Design review of a minibinder against a bacterial metallo-beta-lactamase domain-containing protein

The target is a bacterial metallo-beta-lactamase domain-containing protein, and the sequence here may be a single domain of it. The binding site is made mostly of loops, with a few helical residues, and mixes charged side chains with nonpolar patches.

Target sequence: MKSLHRPDLYGWSTFNPARNIDFNGVAWIRPDGNILIDPVALSNHDWNHLKSLGGVVWIVLTNSDHLRAAKEIADQTYAKIAAPAKEKECFPLFCDRWLADGDELVPGLKTIELKGSKTPGELALLLEETTLIVGDLVRAYQAGNLTILPDEKLLNREEAIASVRRLAELEKVEAVLVGDGWSVFRDGCDRLKELVATLE

Starting binder, 73 residues: SRLLRRLLEKLDFSGFAPEARTIAIRAIERGVEGGMSFEEFYFAVRGSEDFTLKEQHSLAIKYRRTLEALAAQ

A model of the two together, with the target as the first chain:
């Protein structure tokens, strides 16, 4: 796994040739147990790296379209799965915890419910105030350029825009980690505000 | 089959477009008869062009409820 902007954060990716884009997983290394967010499949190298860092106790899924490798990893590690509370009825995997707006799975991992996205209860995760993790609503096909999902992939456009505006109000955000494409590691709040300006 | 039909008659499809209602009912019937897991049905529906995003989520919930009701019998 590759070091991110913090020494306790790692990322790895699966390339999607049909879309010419990477799908990203995130690992947060913590004394009380490591957390994976929207994990894609782990190579043997990445498995060995994760094991050397102490394994995994929680997998957080930001939405029901991002199961990815979560079941395989949970079966091998006995990690618990947390998922969006508003997607409980449609969630296609057994989960140990349902996260609602404002919940903290562990200290420093705050949950933000996004409305109007592709799934009914997509979560953003705010990691220690400065790192925002967005599963699907916000993407980056071009480095440094955040985009919203296209209108045909939104349940409600006005609600989705309001959700992105809410994220752009997080003044301390330095990094925006995206599930699809090029994560932003500096000036994340400014990149989110630039995105909002294109939606008005 | 008779139990399944009775369960499907109790489901509320008023949120579906008229042309999508018959397709939705048939999808649930075929999923149950074919032994589709909820996960298999969920991703089949999410890949379908026959349904809007809202219809896809409603249909997934209806399938889960149908499976739960059949398991309770």
């Amino acid at each position: 796994m590759k070091s991110l902007h913090r020494p306790d954060l790692y990322g790895w990716s699966t390339f999607n040739p049909a879309r010419n884009i990477d799908f990203n997983g995130v690992a947060w290394i913590r004394p009380d147990g490591n957390i994976l967010i929207d994990p894609v499949a782990l190579s043997n190298h990445d498995w060995n790296h994760l094991k050397s860092l102490g394994g995994v106790v929680w997998i957080v899924l930001t939405n029901s379209d991002h199961l990815r490798a979560a079941k395989e990893i949970a079966d091998q590690t006995y990690a618990k799965i947390a998922a969006p509370a508003k997607e409980k009825e449609c969630f296609p995997l057994f989960c140990d915890r349902w996260l609602a707006d404002g919940d903290e799975l562990v200290p420093g991992l705050k949950t933000i419910e996004l409305k109007g996205s592709k799934t009914p209860g997509e979560l953003a995760l705010l990691l220690e105030e400065t790192t925002l993790i967005v599963g699907d609503l916000v993407r980056a096909y071009q480095a440094g350029n955040l985009t919203i999902l296209p209108d045909e992939k939104l349940l409600n456009r006005e609600e989705a825009i309001a959700s992105v505006r809410r994220l752009a109000e997080l003044e301390k955000v330095e990094a925006v980690l995206v599930g699809d494409g090029w994560s932003v590691f500096r000036d994340g709040c400014d990149r989110l505000k630039e995105l909002v300006a294109t939606l008005e | 089959s008779r139990l399944l039909r009775r369960l499907l008659e109790k489901l509320d499809f008023s949120g579906f477009a008229p042309e999508a209602r018959t397709i939705a009912i048939r999808a649930i019937e075929r999923g149950v008869e074919g032994g589709m897991s909820f996960e298999e049905f969920y991703f089949a529906v999410r890949g379908s062009e026959d349904f809007t995003l809202k219809e896809q989520h409603s249909l997934a919930i209806k399938y889960r409820r149908t499976l739960e009701a059949l398991a309770a019998q």

The binder meets the site with its third and fourth helices. From helix 3, F38, E39, Y42, F43 and R46 face the region around target S64, D65, L67 and P92. From helix 4, L53 and H57 cover target K118 to P120 and K153 to L155, while I61, R64 and R65 gather around target E89. All structures and binding outcomes described here come from computation rather than experiment. Each candidate is made from, and compared with, the current lead, meaning the best design up to that point.

The first candidate changes F to M at position 38, in helix 3, and the modelled interaction gets stronger. The phenylalanine lies against target C90, F91 and P92, whereas methionine touches only P92. Binder F43 also leaves target P92, and binder R64 loses its hydrogen bond to the target K88 backbone. A flexible chain may fit more easily than a ring, but the contacts do not explain the gain. M38 is carried forward.

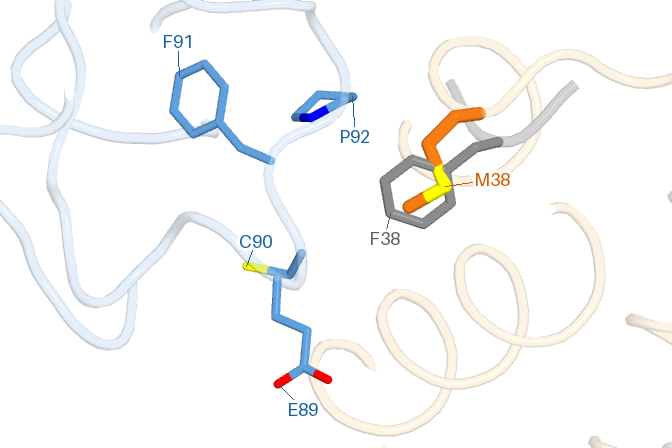
F to M at position 38, with the old side chain in gray, the new one in orange and target E89, C90, F91 and P92 in blue. These views use one predicted model apiece and draw its polar contacts as dashes; only those that persist from model to model count as bonds in the text.

Changing L to K at position 53, in helix 4, is predicted to diminish binding sharply. Leucine rests on target K153, L154 and L155, and with lysine the binder has no reliable placement. A positive charge is probably unwelcome between the target's leucines and its own lysine.

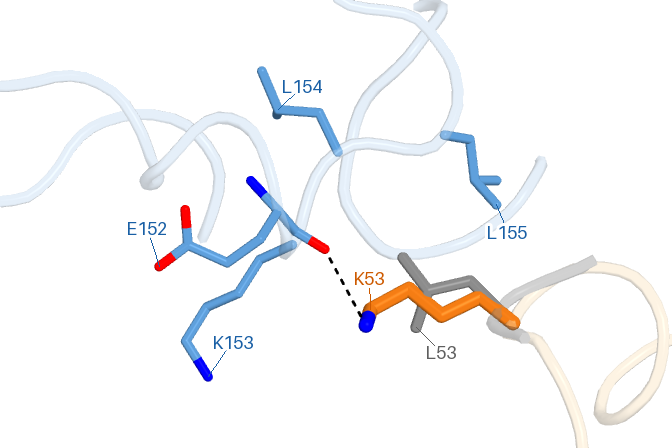
L to K at position 53, beside target E152, K153, L154 and L155.

The next candidate pairs Y to F at position 42 with L to V at position 53, and the predicted effect is strongly negative. Y42, in helix 3, hydrogen bonds to target S64 and D65 and leans on S64 and P92. Phenylalanine lacks the hydroxyl for those bonds, and valine has less reach than leucine. No dependable complex emerges, and either change could be responsible.

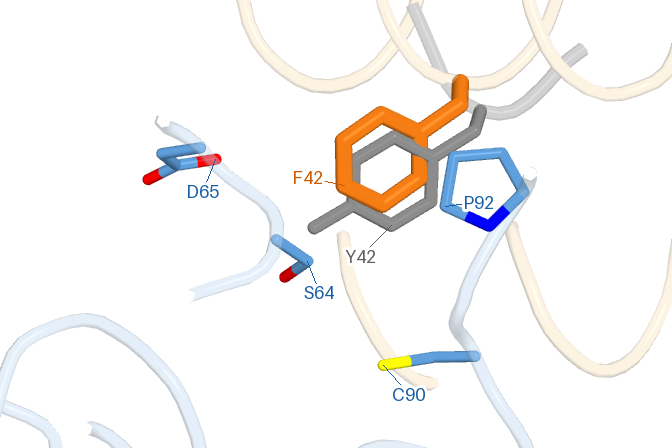
Y to F at position 42, with target S64, D65, C90 and P92.

With L to Y at position 53, the modelled interaction gets weaker. Tyrosine keeps target K153 and reaches K118 but gives up L154 and L155, and binder H57 loses its own contact with target L155. The larger ring seems to trade a nonpolar seat for a less useful one among lysines.

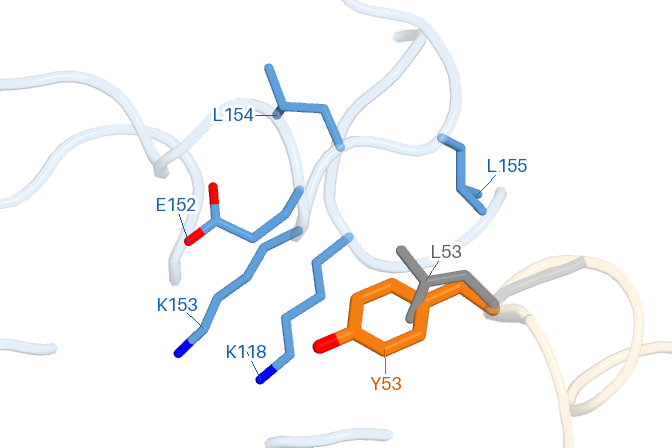
L to Y at position 53, shown with target K118 and E152 to L155.

Together, G to S at position 47 and I to P at position 61 are predicted to diminish binding greatly, leaving the binder's position uncertain. G47, in helix 3, has no lasting contact with the target, while I61 sits against target E89 and C90. Proline lacks the backbone NH that a helix needs and may distort helix 4, though a cost from the serine cannot be excluded.

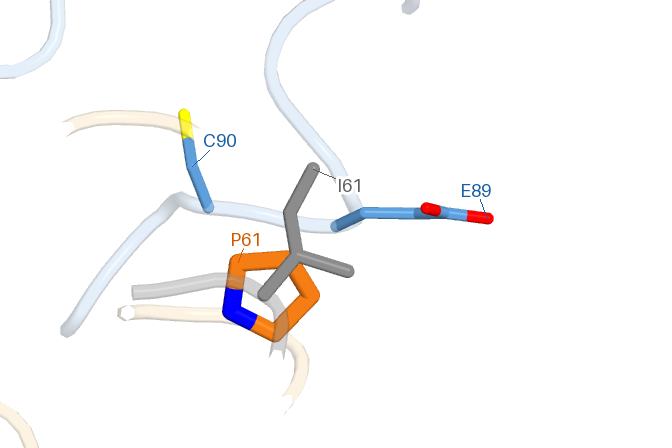
I to P at position 61, next to target E89 and C90.

For H to P at position 57 combined with I to P at position 61, the predicted effect is large and negative. H57 hydrogen bonds to the backbone of target K118 and nestles against T119, P120 and L155. The candidate yields no trustworthy bound arrangement. Prolines about a turn apart probably disrupt helix 4, besides removing side chains that meet the target.

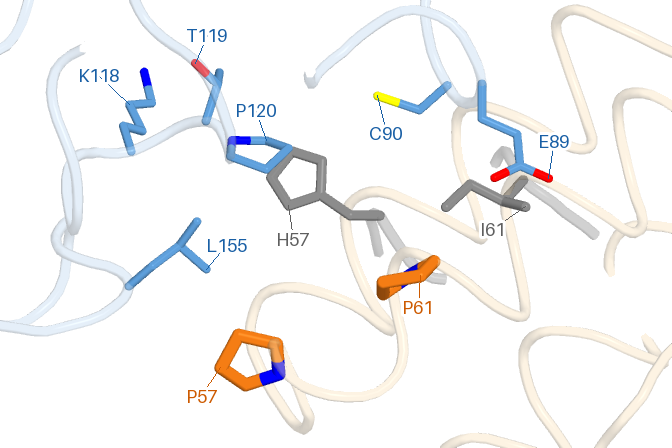
H to P at position 57 and I to P at position 61, laid onto the earlier design's pose near target E89, C90, K118 to P120 and L155.

Another candidate changes H to E at position 57 and I to K at position 61. The modelled interaction gets much weaker, and the binder cannot be placed with confidence. Lysine could in principle pair with target E89, but both changes put charge where the lead packs closely, and shielding those charges from water may be too costly. Their separate effects are unknown.

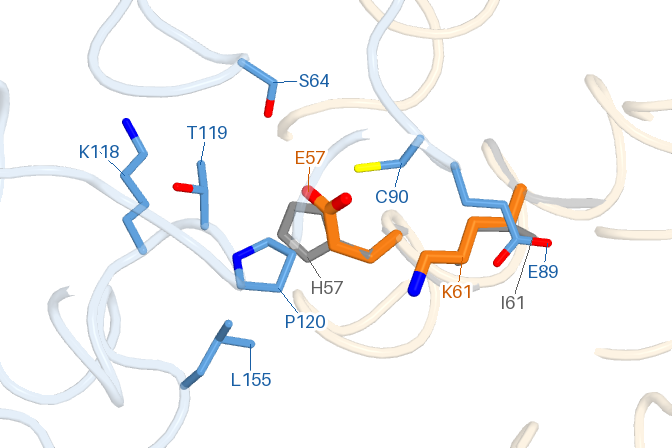
H to E at position 57 and I to K at position 61, overlaid on the earlier design's pose with target S64, E89, C90, K118 to P120 and L155.

R to H at position 46, in helix 3, has a negative predicted effect. Arginine forms a salt bridge with target D65, despite lying near the like charge of K118. Histidine, shorter and mostly neutral, makes no persistent contact. Binder Y42 also loses its hydrogen bond to target D65 while gaining one to the S64 backbone, so the loosened hold on D65 is the likely cause.

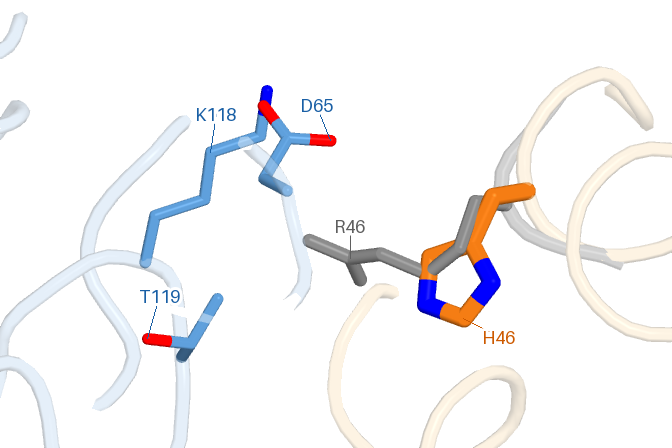
R to H at position 46, with target D65, K118 and T119.

When E to P at position 39 accompanies Y to R at position 42, the modelled interaction gets far weaker. In the current lead, E39 forms a salt bridge with target K71, and Y42 links target S64, D65 and P92. No convincing complex remains. Proline removes the charge and may strain helix 3, while arginine cannot mimic a phenol ring, and either could account for the loss.

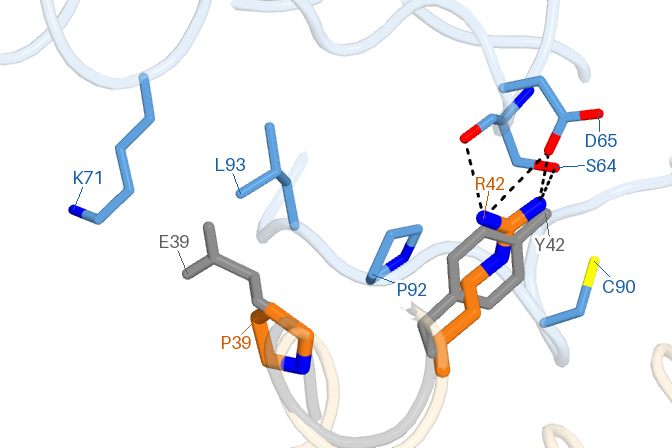
Y to R at position 42 and E to P at position 39, among target S64, D65, K71, C90, P92 and L93.

A change of R to S at position 46 is predicted to diminish binding severely. The binder no longer settles into a clear pose. Serine is uncharged and much too short to replace the salt bridge to target D65, which supports the reading of the histidine result.

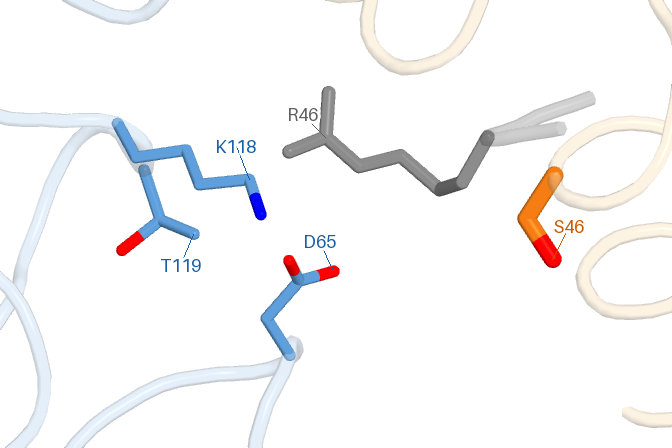
R to S at position 46, near target D65, K118 and T119.

The predicted effect of M to W at position 38 is strongly negative. Methionine rests on target P92, and with tryptophan the bound geometry becomes unreliable. Methionine ranks above phenylalanine and far above tryptophan, suggesting that this spot has limited room for rigid, bulky rings.

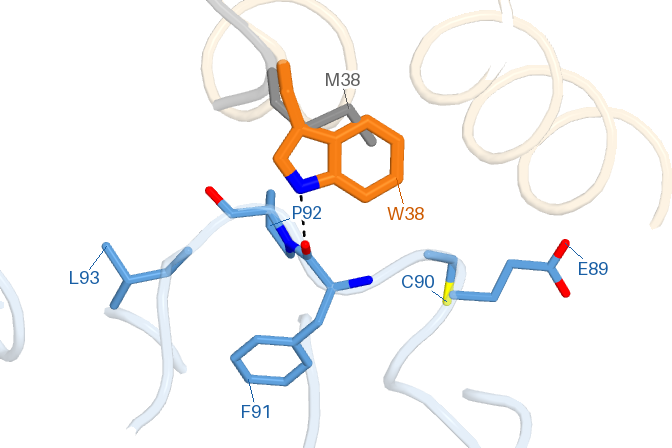
M to W at position 38, alongside target E89 to L93.

Changing H to F at position 57 is predicted to boost binding greatly. Phenylalanine forfeits the hydrogen bond to the target K118 backbone, but keeps T119, P120 and L155 and adds packing against C90 and K118. Elsewhere, binder F43 comes against target D65, and binder R64 loses a hydrogen bond to the target E89 backbone. This pocket apparently gains more from a nonpolar ring that fills it than from a polar bond. F57 joins M38 in the current lead.

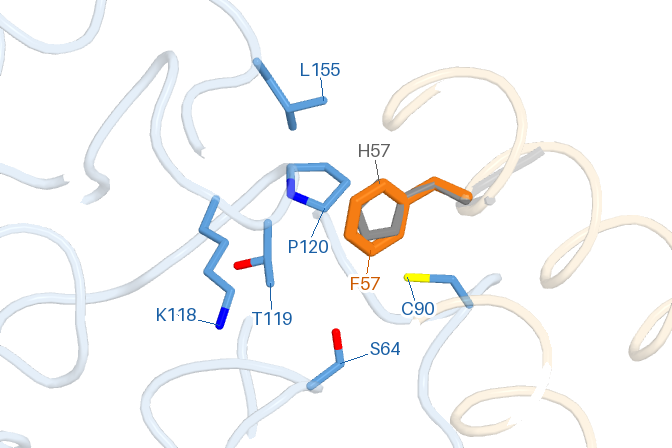
H to F at position 57, with target S64, C90, K118, T119, P120 and L155.

After I to L at position 61, the modelled interaction gets weaker. Isoleucine touches target E89 and C90, and leucine retains only E89. The side chains are the same size, so the cost plausibly comes from the different branching, which loses the C90 contact with nothing to replace it.

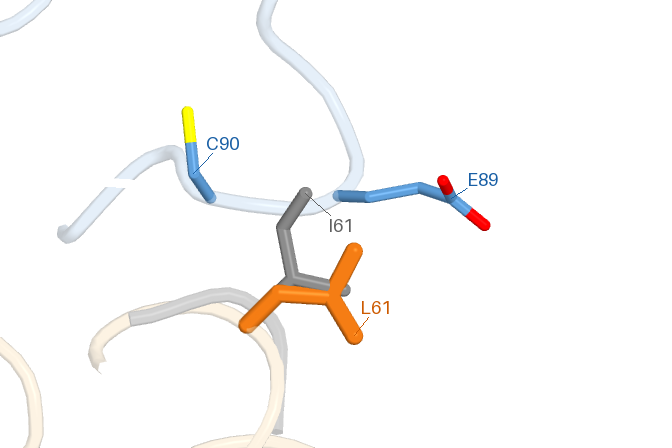
I to L at position 61, beside target E89 and C90.

Y to K at position 42 has a large negative predicted effect, and no well-defined complex results. Although lysine might be attracted to target D65, it lacks the flat ring that lies on S64 and P92 and the hydroxyl that bonds to S64 and D65. Charge alone seems a poor substitute for that geometry.

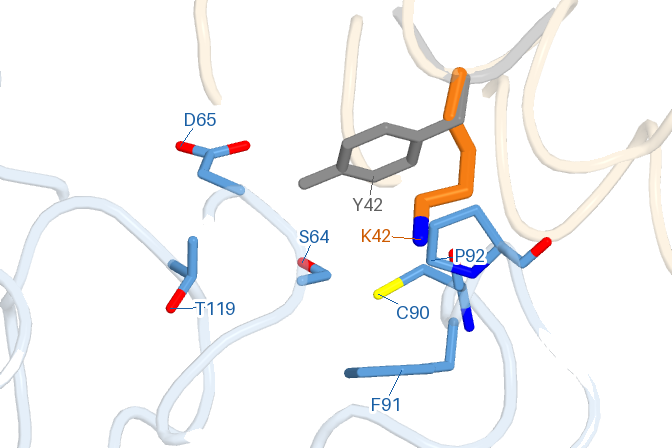
Y to K at position 42, placed on the earlier design's pose with target S64, D65, C90 to P92 and T119.

Combining F to M at position 43 with L to M at position 53 leaves the modelled interaction essentially unchanged. In helix 3, F43 touches target D65 and L67, and M43 holds neither. M53 keeps the leucine's contacts with target K153 and L155 and adds K118 and L154, while binder Y42 gains a hydrogen bond to the target S64 backbone. A loss and a gain may cancel, or both may be minor. Neither change is kept.

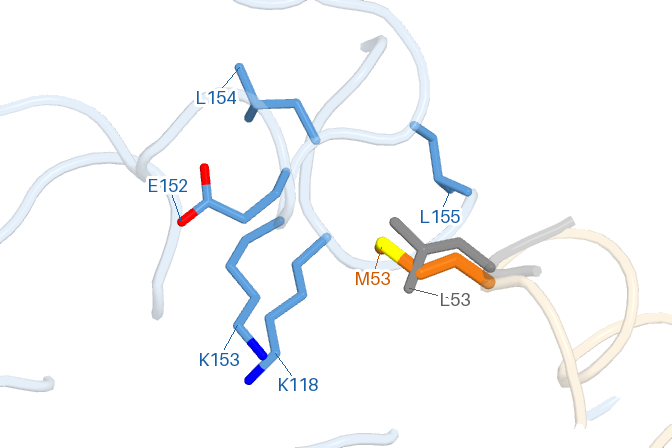
L to M at position 53, with target K118 and E152 to L155.

A candidate with R to K at position 46 and L to G at position 53 is predicted to diminish binding steeply. Lysine preserves the salt bridge to target D65 but not the hydrogen bond that arginine makes to the K118 backbone in this lead. Glycine loses target K153 and only grazes L155. Binder M38, E39 and F43 lose their packing on target P92, L67 and D65, respectively. New contacts, from binder E39 to target K71 and binder K54 to target L155, do not compensate. The loss cannot be assigned to either change alone.

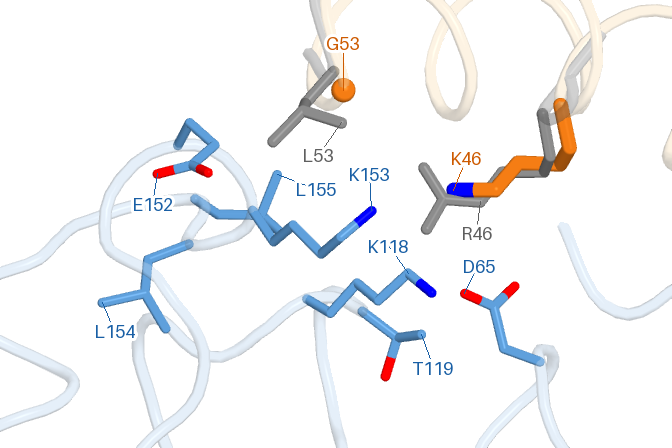
R to K at position 46 and L to G at position 53, with target D65, K118, T119 and E152 to L155.

With I to T at position 61 and R to I at position 64, both in helix 4, the predicted effect is positive. Threonine keeps target E89 and lets go of C90. At 64, arginine's hydrogen bonds to the backbone of target K88 and F91 and its contact with E89 give way to isoleucine resting on C90. I64 may supply the C90 contact that the L61 candidate lacks, but neither change is tested alone. Both are carried forward.

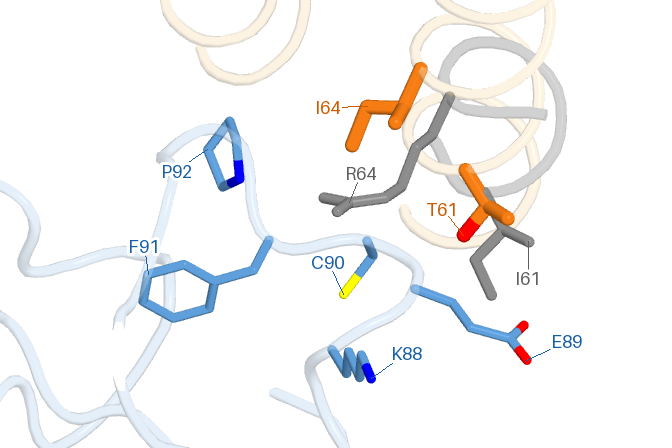
R to I at position 64 and I to T at position 61, facing target K88 to P92.

R to H at position 65, in helix 4, is about neutral for predicted binding. The salt bridge to target E89 becomes a hydrogen bond to the same residue, suggesting that a polar partner is enough here. The current lead keeps R65.

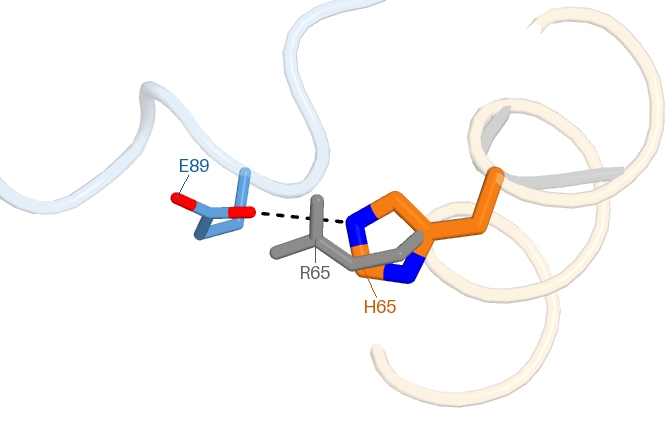
R to H at position 65, with target E89.

The best design overall carries F to M at position 38, H to F at position 57, I to T at position 61 and R to I at position 64. Its modelled interaction is far stronger than that of the start, and its interface is predicted with confidence.

Final sequence: SRLLRRLLEKLDFSGFAPEARTIAIRAIERGVEGGMSMEEFYFAVRGSEDFTLKEQFSLATKYIRTLEALAAQ

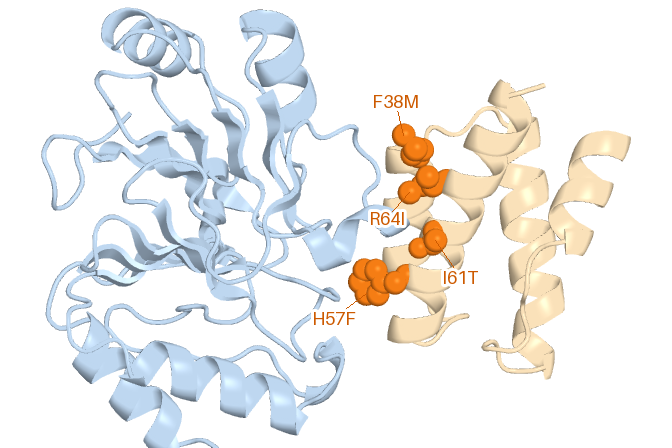
The whole final complex, with the target in pale blue, the binder in pale orange and the side chains that differ from the start as orange spheres.

On helix 3, the predictions favor a precise polar grip on the target's S64 and D65, supplied by the ring and hydroxyl of binder Y42 and the long, positive side chain of R46. Every candidate that replaces either ranks lower. At position 38, against target P92, they prefer flexible methionine to phenylalanine or tryptophan. Binder E39 and F43 rest on target L67, though F43 appears replaceable, at least alongside M53.

On helix 4, the predictions mainly favor nonpolar fit. The clearest preference is phenylalanine at 57, among target C90, K118, T119, P120 and L155. Position 53 suits a medium-sized nonpolar chain that reaches target L155, either leucine or possibly methionine. T61 and I64 are favored as a pair covering target E89 and C90, and position 65 accepts arginine or histidine as a partner for E89. The predictions argue against lysine at 42 or 53, tyrosine at 53, tryptophan at 38 and short side chains at 46. On the less direct evidence of combined changes, they also discourage shrinking position 53, placing charges at 57 and 61, and putting proline in either interface helix.